The binder covered an exposed β-strand edge, with its flanking loops and helices, on ribose 5-phosphate isomerase B from Myxococcota. Every structure and change in binding described here was predicted by computation, and none was measured.

Target sequence: MTDKKLSETLALGADHGGFRLKNLIKGELVARGYTVVDLGTNDEASVDYPDYGHEAAKGIVAGTFSRAILVCGTGVGMAIAANRHPGVRAVNCSDTFTARMSRSHNASNVLALGERVVGPSLAMDIVDAWLGSEPSTDPRHVRRVAKLEPS

Starting 69-residue minibinder: VKIKDIYIPGESEATKELGALARRVAREQAAGKSSSSSSLYRRARAAIRKVAKESPEVARNVARTLGLS

Structure prediction before any mutation:
């Protein structure tokens, strides 16, 4: 039986308002044995959050990594930017229930967090709930997820 | 995709070697040089094969992430 985390690459990205929480999450995921790709940023220098949202989305579309966790001040902008890309399903979550359900019902592949919204312990609970849930194979959910792509 | 860094799980010499090579490959790919160093790519593939002996899942995952077969 293979360990799922060993077969998956996770990407992390943040703007200058979220890089501290991103780096905390990175440290926790590396310690737990995930393969982690860091997209930046890594310091206080002002950057534009859409650049990171787009890079994460492009990586998912290309198959470079399977999921991404993105952090900015609120997480809202990261989700908006990532959702510009067909096949990307980004969610901004502030609780564990929404994070878990976004995986099971909506097959989310980007989790967006706000460093100004969630503290580090809650952030890790949200990440754990999101990573620990799998998309449903129920035909209803598969069909609805497919309809998210515009015709 | 512009990868700034990549972290590979494991503490063996094989996984540490792969981690260093993987970071170099990722940086060259981000700079648009993905085919510019056949020596680097050959060494990265060899390191992947060494890691596969102890952790086949990690080896496959890294190969997929970097586009190395």
């Amino acid at each position: 039986m293979t360990d799922k985390k060993l077969s998956e690459t996770l990407a992390l990205g943040a703007d200058h308002g979220g890089f501290r929480l991103k780096n905390l999450i990175k440290g926790e995921l590396v310690a737990r044995g995930y393969t982690v790709v860091d997209l930046g940023t890594n310091d206080e220098a002002s950057v534009d959050y859409p650049d990171y949202g787009h890079e994460a989305a492009k990586g998912i579309v290309a198959g470079t990594f399977s999921r991404a966790i993105l952090v900015c001040g609120t997480g809202v902008g990261m989700a908006i930017a990532a959702n510009r890309h067909p096949g990307v399903r980004a969610v901004n979550c502030s609780d564990t229930f929404t994070a878990r359900m976004s995986r099971s019902h909506n097959a989310s592949n980007v989790l967006a967090l706000g460093e100004r919204v969630v503290g580090p312990s809650l952030a890790m609970d949200i990440v754990d709930a999101w990573l620990g849930s799998e998309p449903s194979t129920d035909p209803r959910h598969v069909r609805r997820v497919a309809k998210l792509e515009p015709s | 995709v512009k990868i700034k860094d990549i972290y590979i799980p494991g503490e063996s010499e094989a996984t540490k070697e792969l981690g260093a090579l993987a970071r170099r490959v990722a940086r060259e790919q981000a700079a648009g040089k993905s085919s510019s160093s056949s020596s680097l790519y050959r060494r990265a593939r060899a390191a992947i094969r060494k890691v596969a002996k102890e952790s086949p899942e990690v080896a496959r995952n890294v190969a997929r992430t970097l586009g190395l077969s």

A short binder strand paired with that edge, its Lys4 and Asp5 making backbone hydrogen bonds to target Asp38, and its Tyr7 to target Val36. The binder's third helix lay alongside.

The first variant changed tyrosine 7 to phenylalanine and serine 55 to alanine. The tyrosine rested against target Lys26 and Val30, while the serine had no lasting contact. It ranked about the same, and the start remained the running best. Phenylalanine kept the packing and backbone bond, suggesting that the hydroxyl was dispensable.

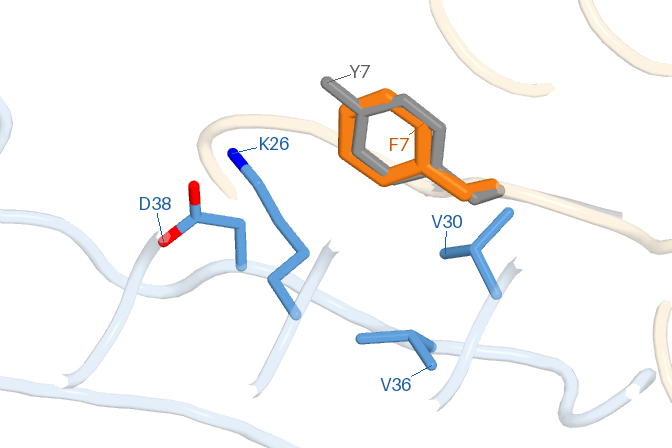
Tyrosine 7 (gray) to phenylalanine (orange), with target Lys26, Val30, Val36 and Asp38 in blue. The close-ups each come from a single predicted structure, whose polar contacts are dashed; the text goes by what most predictions agree on, which may be fewer bonds.

Next came isoleucine 3 to tyrosine, aspartate 5 to tyrosine, proline 9 to asparagine and threonine 65 to arginine. These positions had met target Val37, Asp38, Gly33 through Thr35, and Thr9 with Thr64, respectively. The variant ranked far worse and could not be placed reliably, perhaps because three larger side chains crowded the interface.

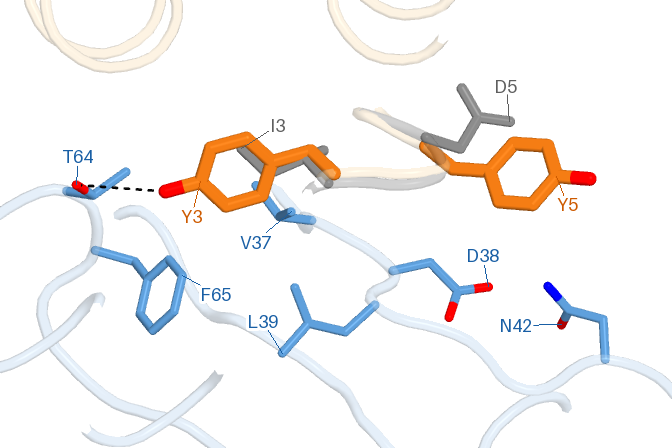
Isoleucine 3 and aspartate 5 to tyrosine, near target Val37, Asp38 and Leu39.

Isoleucine 3 to serine and lysine 4 to aspartate, at contacts with target Val37 through Leu39, accompanied glutamate 57 to glutamine and valine 58 to aspartate, both near target Leu6. The modelled interface deteriorated severely, leaving no dependable pose. Loss of nonpolar surface was a plausible cause.

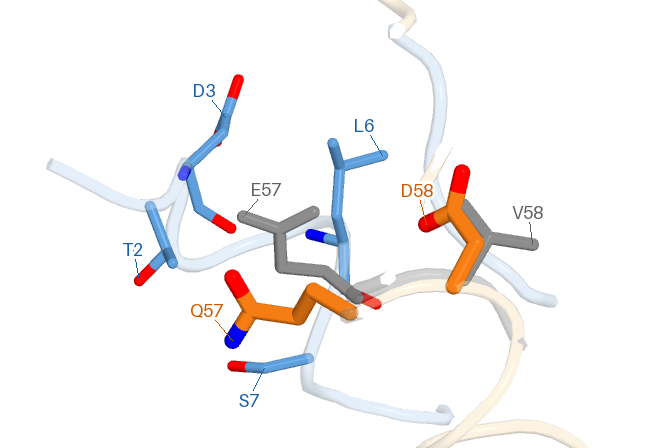
Glutamate 57 to glutamine and valine 58 to aspartate, overlaid on the earlier pose near target Leu6 and Ser7.

Another variant combined tyrosine 7 to glutamate, lysine 33 to arginine, asparagine 61 to arginine and threonine 65 to alanine. The tyrosine had covered target Val30, the lysine was free, and the other two hydrogen-bonded to target Glu8 and Thr9. It badly underperformed in silico. No clear pose emerged, possibly in part because glutamate could not replace the ring's packing.

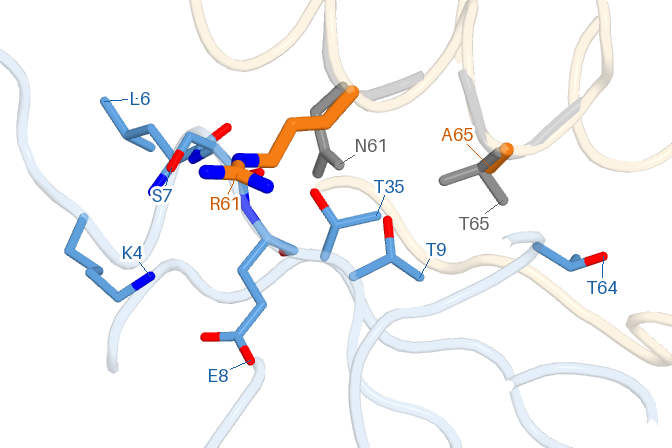
Asparagine 61 to arginine and threonine 65 to alanine, overlaid on the earlier pose near target Glu8, Thr9 and Thr64.

Alanine 14 to asparagine, outside the interface, was paired with threonine 65 to valine, which removed a hydrogen-bond partner of target Thr9 and Thr64. The modelled interface improved, and this became the running best. Binder Val65 lay against target Val37 and Thr64, while binder Val1 shifted to target Leu39, Asp51 and Tyr52, although two hydrogen bonds elsewhere disappeared. Valine has threonine's shape with a methyl for the hydroxyl, which probably suited target Val37, but neither substitution was tested alone.

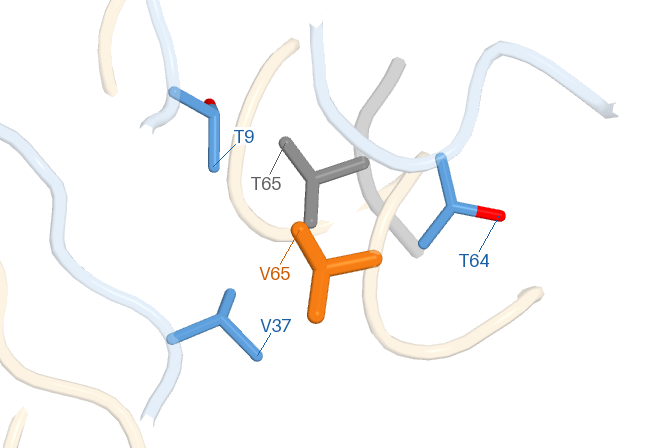
Threonine 65 to valine, with target Thr9, Val37 and Thr64.

Aspartate 5 to glutamate and proline 9 to aspartate altered residues touching target Asp38 and the Gly33 loop. The pair was expected to reduce affinity sharply. The backbone bond survived, but binder Asp9 reached only target Gly33, and binder Glu57 left target Leu6. Proline's rigid, nonpolar ring may have fitted that loop better.

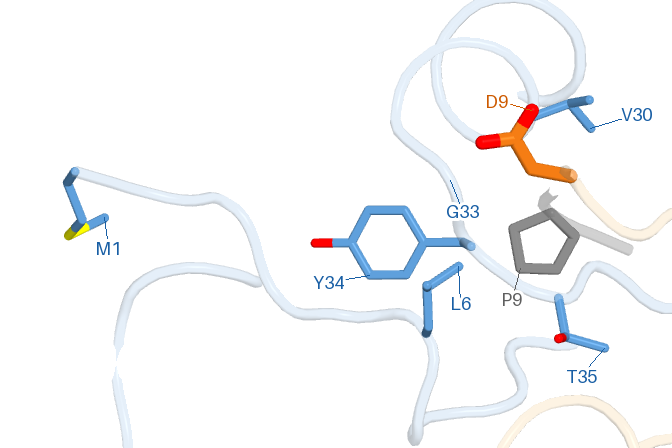
Proline 9 to aspartate, with target Gly33, Tyr34 and Thr35.

Arginine 23 to lysine and serine 37 to alanine involved no persistent target contacts. This variant ranked better, and both were carried forward. Neither new residue engaged the target, though binder Arg64 gained a hydrogen bond to target Thr9. Any effect was presumably indirect.

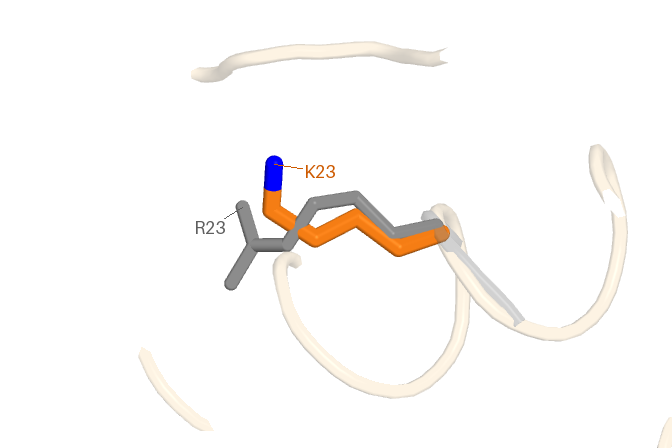
Arginine 23 to lysine, with no target residue close enough to draw.

Lysine 2 to methionine, isoleucine 3 to leucine and lysine 4 to arginine, along target Val37 through Leu39, came with glutamate 57 to arginine, beside target Leu6 and Ser7. The result ranked far worse. Binder Met2 reached the target's Tyr52 helix and binder Arg4 formed a salt bridge with target Glu55, but binder Leu3 and Ile6 no longer covered target Val37, and binder Arg64 lost hydrogen bonds. The new contacts apparently could not make up for the old.

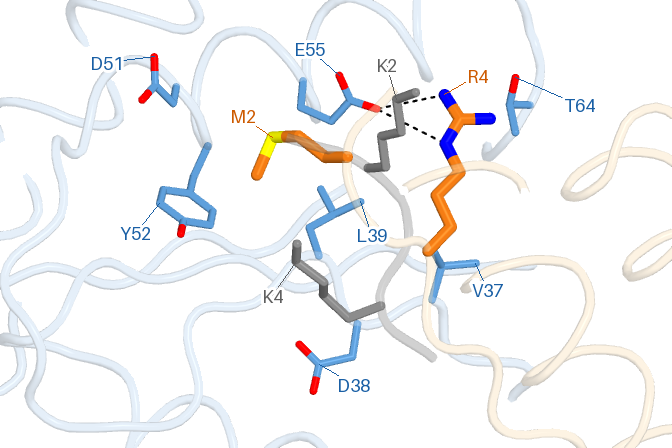
Lysine 4 to arginine and lysine 2 to methionine, with target Val37, Tyr52 and Glu55.

Valine 1 to proline, tyrosine 7 to lysine, serine 55 to aspartate and asparagine 61 to lysine followed. The valine had touched the target's Tyr52 helix and the tyrosine its Lys26, while the serine grazed target Leu6 and the asparagine bonded to target Leu6 and Thr35. Together they were expected to hurt greatly, and no reliable placement was found. Lysine near target Lys26 may have been repelled.

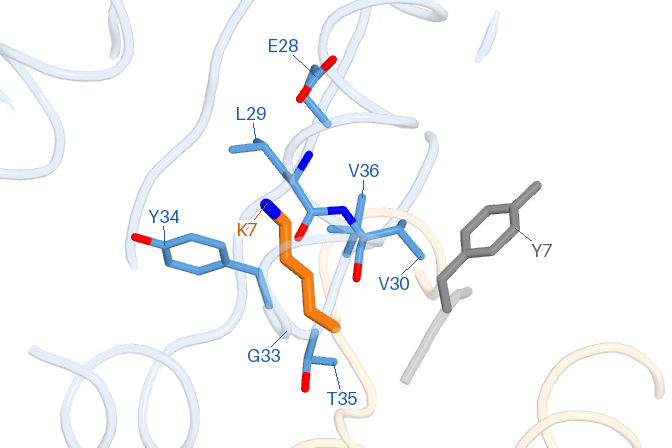
Tyrosine 7 to lysine, overlaid on the earlier pose near target Val30 and Val36.

Tyrosine 7 to asparagine and proline 9 to leucine replaced the rings lying on target Lys26, Val30, Gly33 and Thr35. The modelled interface deteriorated drastically. That just two substitutions left the pose uncertain suggested that one or both rings anchored the strand.

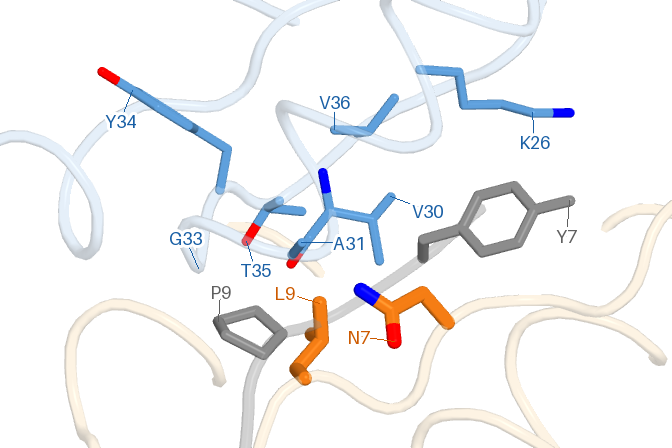
Tyrosine 7 to asparagine and proline 9 to leucine, overlaid on the earlier pose near target Lys26, Val30 and Thr35.

Valine 1 to tryptophan, at target Asp51, Tyr52 and Glu55, was tried with arginine 64 to tyrosine, at hydrogen bonds to target Thr9 and Gly63. This underperformed in silico by a wide margin. The tryptophan merely brushed target Glu55, perhaps too bulky for valine's place, and the tyrosine bonded instead to the backbone of target Ala62.

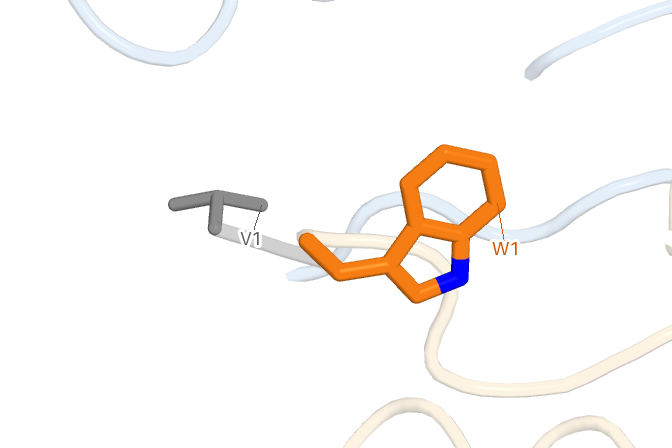
Valine 1 to tryptophan, with the old binder overlaid on the new pose and no target residue close enough to draw.

Arginine 64 to tyrosine recurred with lysine 4 to serine, isoleucine 8 to leucine and proline 9 to glutamate. The lysine had leaned on target Leu39, the isoleucine skimmed target Thr35, and the proline sat against it. The variant ranked far worse and lacked a convincing pose, possibly from weakened packing at both ends of the strand.

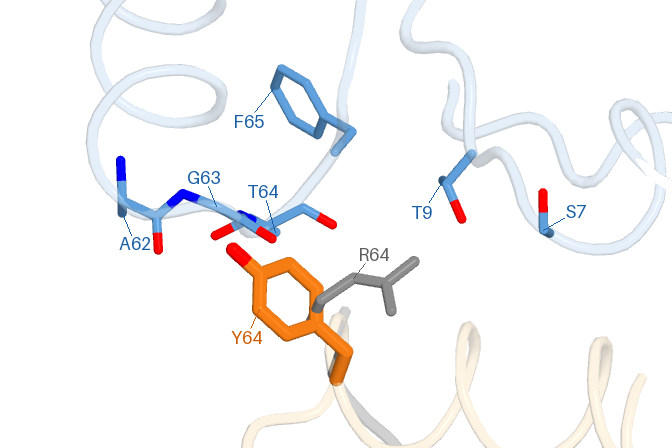
Arginine 64 to tyrosine, overlaid on the earlier pose near target Thr9, Gly63 and Thr64.

Tyrosine 7 to methionine and valine 65 to leucine changed the contacts with target Lys26 and Val30, and with target Val37 and Thr64. They were expected to reduce affinity. Both kept those neighbors, and binder Asp5 gained a salt bridge to target Lys26, but the tyrosine's hydrogen bond to that lysine vanished, as did those of binder Arg64. Methionine may have packed less well than a ring, or leucine may have nudged the helix.

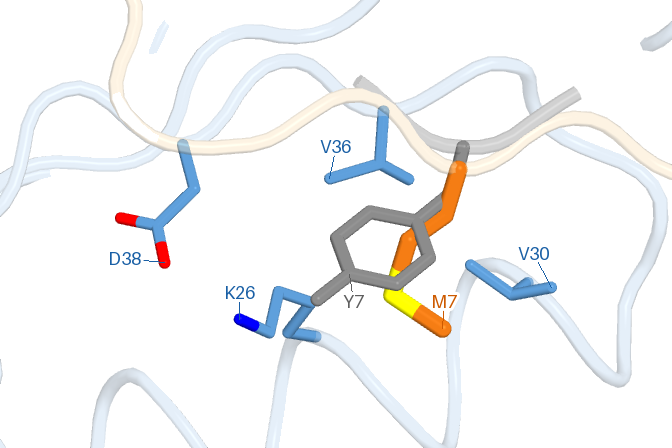
Tyrosine 7 to methionine, with target Lys26, Val30 and Val36.

Tyrosine 7 to lysine and proline 9 to serine, over target Val30 and Gly33, joined asparagine 61 to serine and arginine 64 to leucine, at hydrogen bonds to target Thr35 and Thr9. The ranking was far worse. With strand and helix both altered and no trustworthy pose, the cause could not be isolated.

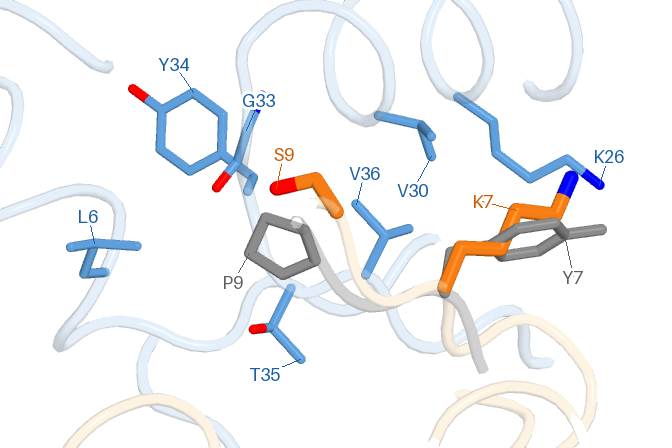
Tyrosine 7 to lysine and proline 9 to serine, overlaid on the earlier pose near target Lys26, Val30 and Gly33.

Aspartate 5 to serine and proline 9 to valine replaced residues meeting target Asp38, and target Gly33 and Thr35. The modelled interface deteriorated markedly. Serine preserved the backbone bond, but valine moved to target Val30, and binder Glu57 again left target Leu6. This pointed toward proline's shape mattering beyond its nonpolar character, though position 5 could also have contributed.

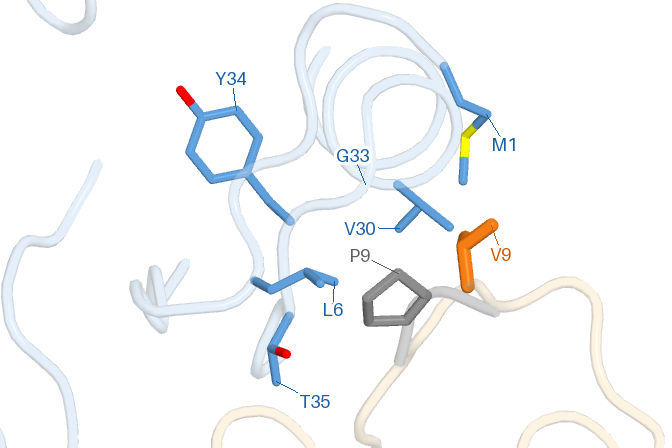
Proline 9 to valine, with target Val30, Gly33 and Thr35.

Isoleucine 6 to leucine and glutamate 57 to proline affected contacts with target Val37, and target Leu6 and Ser7. The variant underperformed in silico. The binder adopted a different pose, with its Leu6 disengaged and its Pro57 on target Asp51, Tyr52 and Glu55. Leucine's weaker preference for strands, or proline's constraint on the helix, might have been responsible.

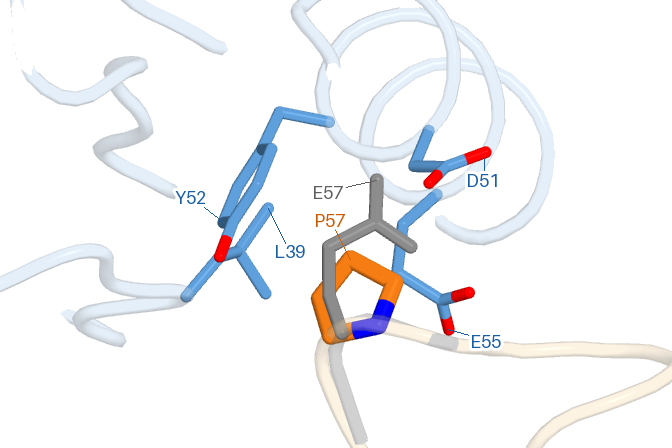
Glutamate 57 to proline, with the old binder overlaid on the new pose near target Asp51, Tyr52 and Glu55.

Lysine 2 to proline and isoleucine 8 to valine, at glancing contacts with target Leu39 and Thr35, came with glutamate 13 to proline and alanine 26 to valine, both off the interface. This outperformed the running best in silico, and all four were kept. The new residues made little or no contact, but binder Lys4 gained a hydrogen bond to the backbone of target Leu39 and binder Tyr7 settled against target Val36, while binder Ile6, Asn61 and Arg64 gave up contacts. The prolines may have stiffened the binder, but the contacts alone did not explain the gain.

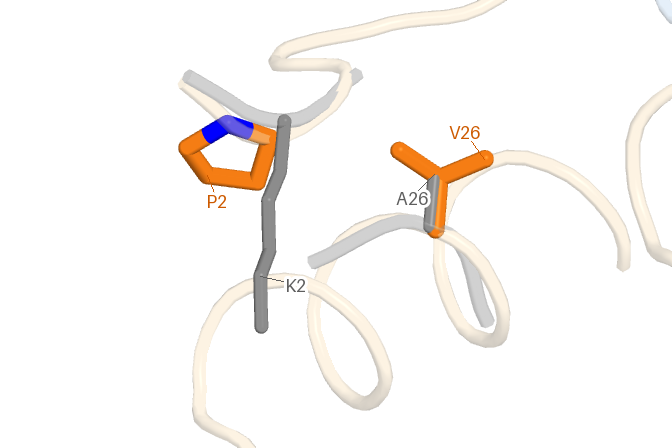
Lysine 2 to proline and alanine 26 to valine, with no target residue close enough to draw.

That variant was the overall best, ranking far better than the start, with a confidently predicted interface.

Final sequence: VPIKDIYVPGESPNTKELGALAKRVVREQAAGKSSSASSLYRRARAAIRKVAKESPEVARNVARVLGLS

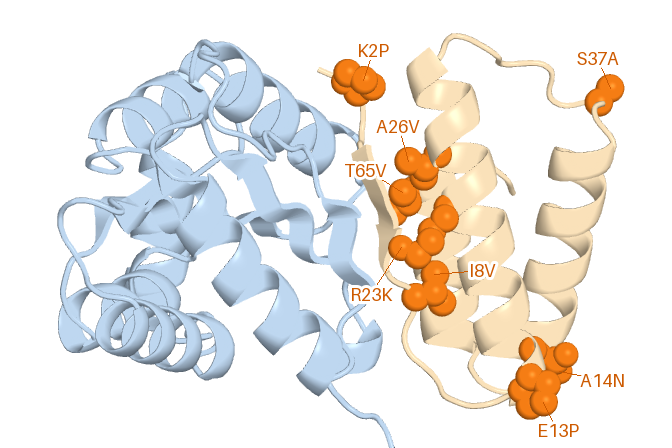
The final complex, with the target pale blue, the binder pale orange and side chains differing from the start as orange spheres.

The predictions favored a binder strand pairing through the backbone of positions 4, 5 and 7 with target Asp38 and Val36. Around it they favored an aromatic ring at 7 over target Lys26 and Val30, proline at 9 on the target's Gly33 loop, and compact β-branched nonpolar residues at 1, against the target's Tyr52 helix, and at 3 and 65, against target Val37. Binder Lys4 supplied a long side chain along target Leu39, while the polar binder Glu57 and Asn61 held target Leu6 through Glu8. Because substitutions always came in groups, these preferences remained inferences. With that caution, the predictions favored avoiding charged or small polar residues at 7, any replacement of proline 9, bulk at 1 and the loss of arginine 64.